The surface this nanobody covers is mostly helical, with a little of a neighbouring strand at one edge. It belongs to a plasmid stabilization protein from unclassified Bacteroidota, and the sequence may be just one domain of it.

Target: MEIVWSERASQNLHHIYEYIAHDSVYYAERFVSKMVVSIEKQLISFPHTGRFVPELTHTPYHFLKEVIFGNYRILYNPDNLPHKITIIAVVHAKQKIQKLPIEDWVIE

Starting nanobody: EVQLVESGGGLVQAGGSLRLFCAASGFIFMIHDMAWLRQAPGKRREWVALIKTNGSTEYADSVKDRFTISRDNAKNTVSLQMNSLKPEDTAIYFCARENLNKYDLWGQGTQVTVSS

Backbone model:
Amino acid sequence: MEIVWSERASQNLHHIYEYIAHDSVYYAERFVSKMVVSIEKQLISFPHTGRFVPELTHTPYHFLKEVIFGNYRILYNPDNLPHKITIIAVVHAKQKIQKLPIEDWVIE
Amino acid sequence: EVQLVESGGGLVQAGGSLRLFCAASGFIFMIHDMAWLRQAPGKRREWVALIKTNGSTEYADSVKDRFTISRDNAKNTVSLQMNSLKPEDTAIYFCARENLNKYDLWGQGTQVTVSS
């Protein structure tokens, strides 16, 4: 089972890193590293452990699931390709998913 | 431990090809833009190529169409394929990480020597 981080998800992590790094590069490295390791370990072991994203139930993207790390929601597709789990986005819990351009996130 | 390690340098005749590799460890590779730079004897270190997190690439005019930068986020590597090499390409080549518009992490470099 392989974890693939989309371009969008990588950019989300980059922005989180930069936000923290303005105060502490050391803490930014540690925080982002712990997030990535935690997400990958959890999803490799239990690909379907996340819940379906409630805000997307009545949309074409109802298949997306999420897991939580701190104040972040990690949106992923457990069944994108055989033996692959795709991380679609990493968003802050205060973000309103229905206001975000989800269509742009799921395009390969 | 945070580091970049270059390899693949050597001696090659003009017109030849060489592939450089850079292995990254100790940091989350996929979220950083990466670059190759080079330094010829007696000259300043110069930028050669950049690959962004989204995969887009940029090249110095002197190497455009001859060099190709690529990355493998699964293996934490950056590569530089160098074709149609010229004696002017002789230099120590460095892999670097871009962070906050600066190159904040460097490898020790790998020597490329192009003989005529």

All structures and outcomes here are computed predictions, plausible but untested by experiment. Numbering is sequential along each chain, with no antibody scheme.

At the start, the binder's CDR1 lays I28, M30, I31 and H32 against the target, and the backbone of I31 hydrogen bonds to target H14. From CDR3, R97 forms a salt bridge with target E29, and N99 hydrogen bonds to target Y17. Substitutions are always in the binder, and each design is compared with the template, meaning the best design up to that point.

T53Y changes a CDR2 threonine that has no consistent contact with the target. Versus the starting template, this variant is probably a much stronger binder. The tyrosine lies against target S10, Q11 and H14, and in CDR3, N99 and L100 gain packing on target Y17 and A21. The ring likely spans a gap that threonine is too short to cross. T53Y joins the template.

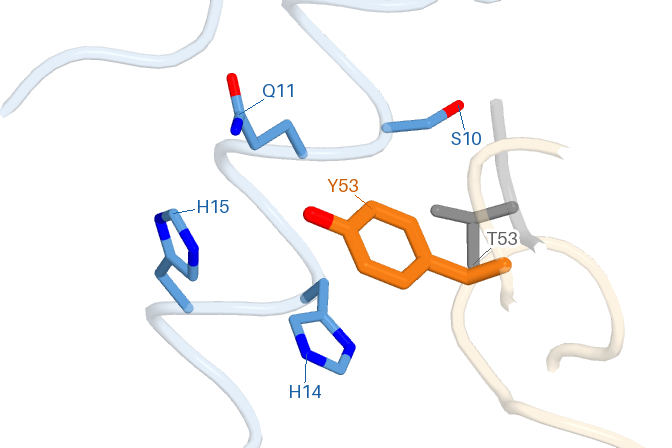
T53Y near target S10, Q11, H14 and H15, with the old side chain gray, the new one orange and target residues blue. In every panel, a dashed line is a polar contact in that particular model; the text follows the consensus of the predictions, so the two can differ.

M30S/H32Y alters two CDR1 residues, which rest on target W5 and Y17 respectively. The pair is predicted to make the nanobody a far poorer binder than the template. No reliable pose emerges, so there are no new contacts to read. Serine may give up hydrophobic contact, or tyrosine may crowd its site, but the effects cannot be separated.

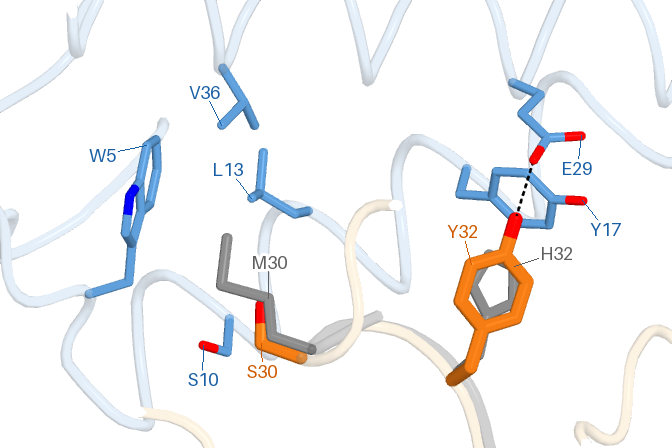
M30S/H32Y with target W5, S10, L13, Y17, E29 and V36.

F27Y/N99R replaces a CDR1 phenylalanine that only grazes target E29, and the asparagine that packs and hydrogen bonds on target Y17. One would expect this variant to bind much more weakly than the template. Y27 still just brushes E29, while R99 touches Y17 without the hydrogen bond. Binder H32 gains a hydrogen bond to E29, but L100 leaves target A21. Arginine may be too long here, though F27Y could share the blame.

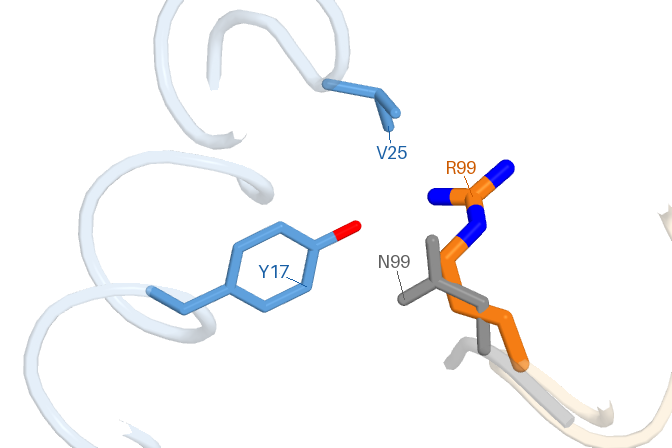
The N99R substitution beside target Y17 and V25.

R97Y swaps out the arginine paired with target E29. The variant is probably a far weaker binder than the template. Tyrosine finds no lasting contact, and binder N99 loses its packing on target Y17. Binder H32 and the I28 backbone now hydrogen bond to E29, but these neutral partners apparently cannot replace a charge pair.

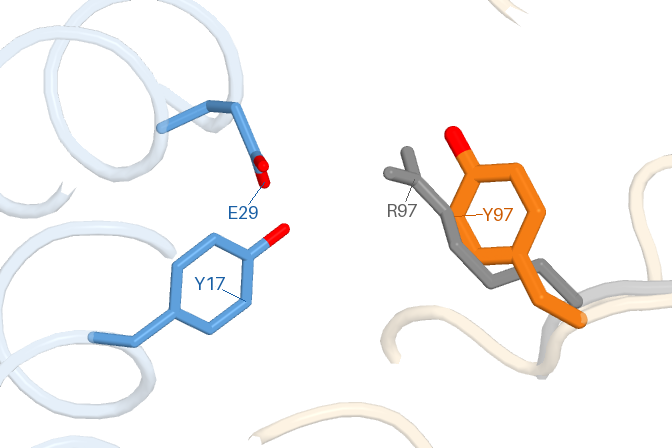
R97Y with target Y17 and E29.

F27E puts an acid in place of the ring that skims target E29. Relative to the template, this gives a roughly equivalent binder in the model. E27 lies against target V37, binder V2 and I28 pick up E29, and I28 also reaches target Y17, while N99 loses its hydrogen bond. Gains and losses may cancel, and the template keeps F27.

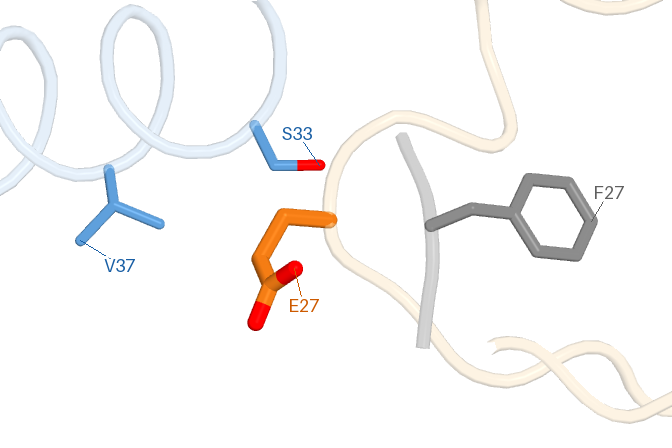
F27E near target S33 and V37, with the old binder laid onto the new pose.

R97N trades the salt-bridging partner of target E29 for a short, neutral amide. Expect much weaker binding than with the template. N97 makes no stable contact, and the binder loses both the N99 hydrogen bond to target Y17 and the L100 contact with target A21. Binder H32 bonds to E29 and Y103 meets target V25, evidently without compensating. Since a large and a small replacement both fare badly, arginine's charge and reach are probably what count.

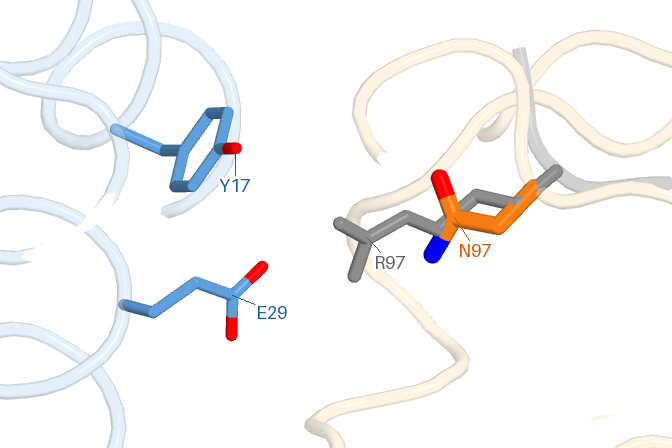
R97N with target Y17 and E29.

F27Y/Y53D changes the phenylalanine at the fringe of target E29 and the tyrosine covering target S10, Q11 and H14. Versus the template, this is probably a far weaker binder. The model cannot place it with confidence. Losing the ring at 53 is a plausible cause, given what T53Y adds, but F27Y has not been tried alone.

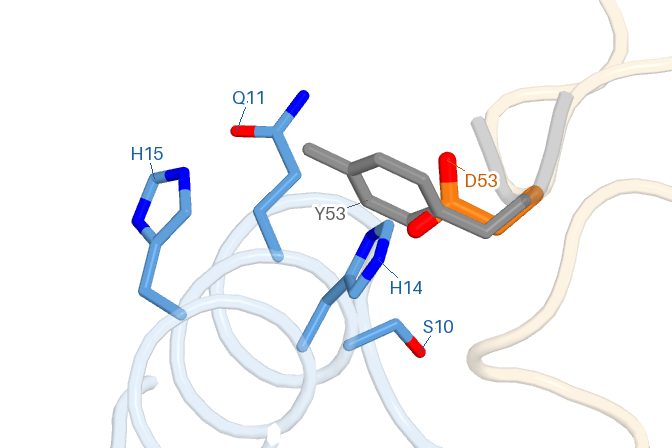
The Y53D substitution with target S10, Q11, H14 and H15.

N99V removes the amide that hydrogen bonds to target Y17 and packs against it. The substitution is predicted to make a better binder than the template. Valine keeps the packing, binder R97 takes over the hydrogen bond to Y17, and L100 adds contact with target E18. A compact hydrophobic side chain probably suits the aromatic ring while leaving its hydroxyl free for arginine. N99V is carried forward.

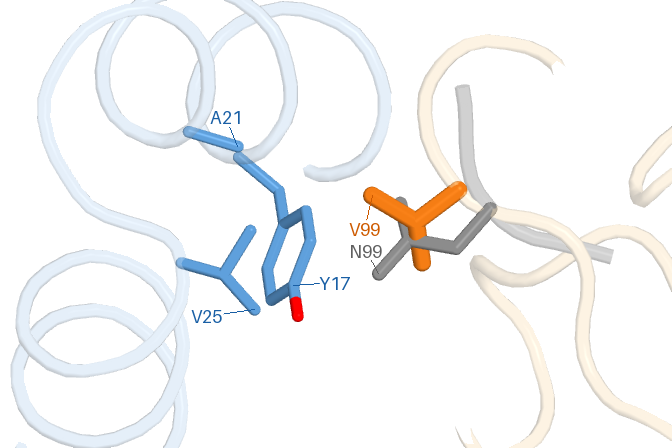
N99V among target Y17, A21 and V25.

F27E/M30F combines the acid at 27, where phenylalanine hardly meets target E29, with a ring in place of the methionine on target W5. One would expect this variant to bind more tightly than the template. F30 contacts target W5, S10, L13 and V36, E27 rests on target V37, and binder I28 gains target Y17. F27E alone is about neutral on the earlier template, so the gain likely comes from phenylalanine filling a largely hydrophobic patch. Both substitutions enter the template.

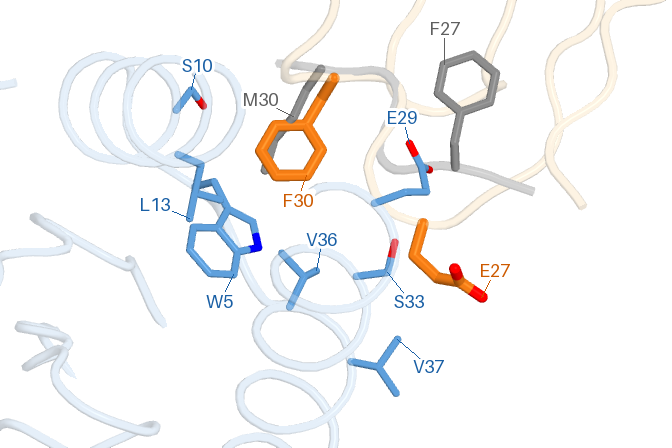
F27E/M30F with target W5, S10, L13, E29, S33, V36 and V37.

I31F/Y53V enlarges the isoleucine on target L13, H14 and Y17 and shrinks the tyrosine on target S10, Q11 and H14. Versus the template, the variant is probably a much weaker binder. Both positions keep their partners, F31 adds target V32, and the L100 backbone bonds to target E18. However, binder I28 loses target Y17 and V32, and E27 leaves target V37 and sits near the like charge of target E29. The bulkier F31 may displace its neighbours, or valine may cover too little surface.

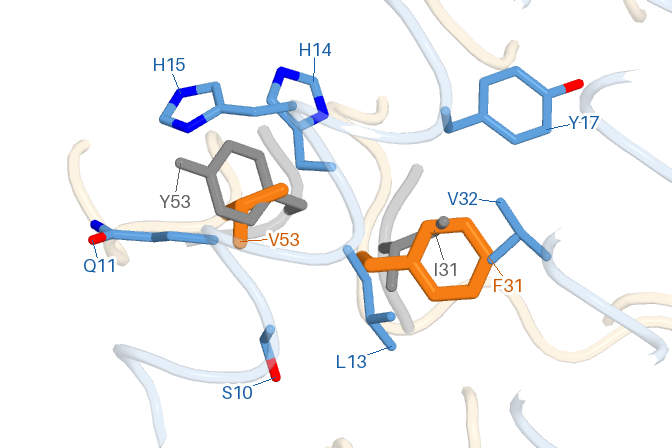
I31F/Y53V with target S10, Q11, L13, H14, H15, Y17 and V32.

I28E/Y53G replaces the isoleucine touching target Y17, E29, V32 and V36, and strips away the side chain on target S10, Q11 and H14. Relative to the template, the prediction is a far poorer binder. No dependable pose results. An acid beside E29 and two valines looks unfavorable, as does losing the tyrosine, and either could be responsible.

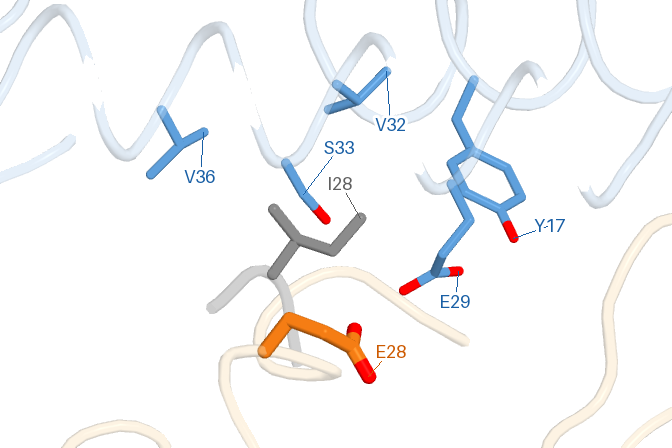
I28E near target Y17, E29, V32, S33 and V36, with the variant laid onto the earlier design's pose.

E27D shortens the acid resting on target V37. This variant should bind about as tightly as the template. Aspartate keeps the same contact, suggesting that length matters little at this edge of the site. E27 stays.

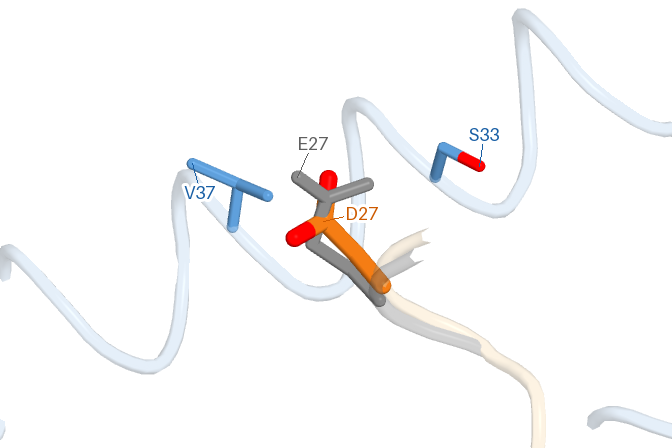
E27D beside target S33 and V37.

I28T puts a smaller, polar residue where isoleucine meets target Y17, E29, V32 and V36. It is probably as good a binder as the template. Threonine hydrogen bonds to E29 and packs on target E29, V32 and S33, and the L100 backbone bonds to target E18. Polar gains seem to offset the lost contact with Y17 and V36. The template retains I28.

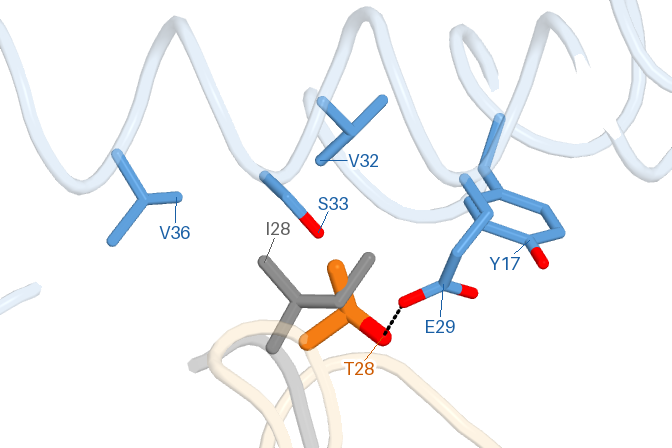
I28T with target Y17, E29, V32, S33 and V36.

V99W exchanges the valine on target Y17 for the largest side chain. In the model, this makes a much poorer binder than the template. Tryptophan touches target Y17, E18, A21 and H22, and binder H32 bonds to target E29, but L100 loses E18 and A21. The indole appears to take over its neighbour's space, so a longer contact list for one residue need not mean a better fit.

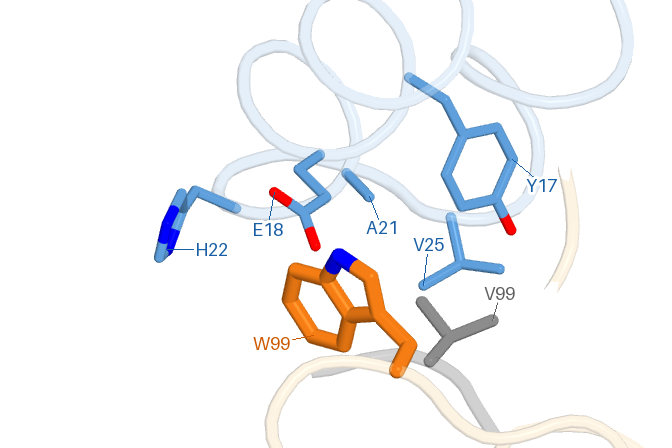
V99W among target Y17, E18, A21, H22 and V25.

L100I moves the branch point of the CDR3 leucine lying on target E18, A21 and H22. One would expect binding about as tight as the template's. Isoleucine touches the same residues, so this spot likely accepts either shape. L100 stays.

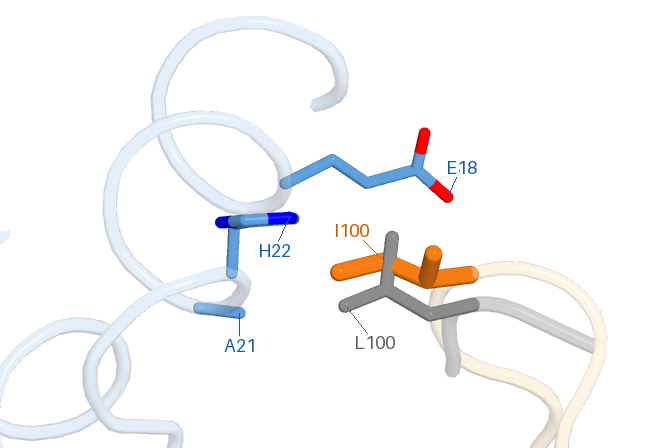
L100I with target E18, A21 and H22.

V99I adds one carbon to the valine against target Y17. Versus the template, this is probably an equally good binder. Isoleucine also packs on Y17 and finds no further partner, which suggests room for a little growth but no reward for it. V99 stays.

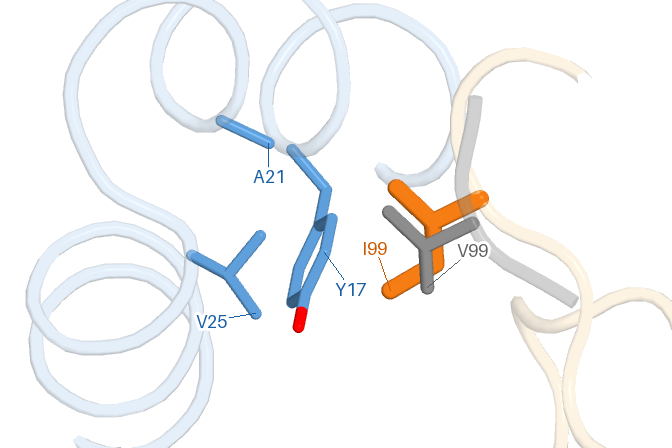
V99I near target Y17, A21 and V25.

The best design overall is F27E/M30F/T53Y/N99V, which has a confidently modelled interface and is predicted to bind far better than the starting nanobody.

Final nanobody: EVQLVESGGGLVQAGGSLRLFCAASGEIFFIHDMAWLRQAPGKRREWVALIKYNGSTEYADSVKDRFTISRDNAKNTVSLQMNSLKPEDTAIYFCAREVLNKYDLWGQGTQVTVSS

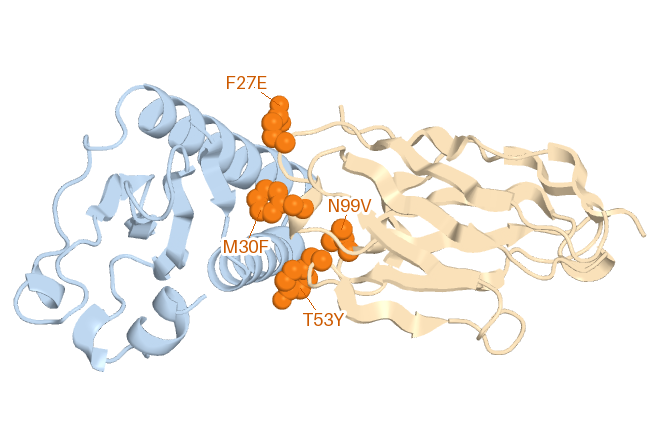
The whole final complex, with the target pale blue, the binder pale orange and side chains that differ from the start as orange spheres.

For this target, the predictions favor aromatic rings at two binder positions: tyrosine at 53 over target S10, Q11 and H14, and phenylalanine at 30 against target W5, L13 and V36. They also favor arginine at 97, pairing with target E29 and hydrogen bonding to target Y17. Around Y17, binder I31 and H32 are worth keeping, though neither is varied alone, and position 99 does best with a compact hydrophobic residue, valine or isoleucine. There is more freedom at 100 (leucine or isoleucine), 28 (isoleucine or threonine) and 27 (glutamate, aspartate or, on an earlier template, phenylalanine).

The clearest things to avoid are removing the charge at 97 and putting tryptophan at 99. On the weaker evidence of paired substitutions, the predictions also discourage small residues at 53, serine at 30, bigger rings at 31 or 32, glutamate at 28, tyrosine at 27 and arginine at 99.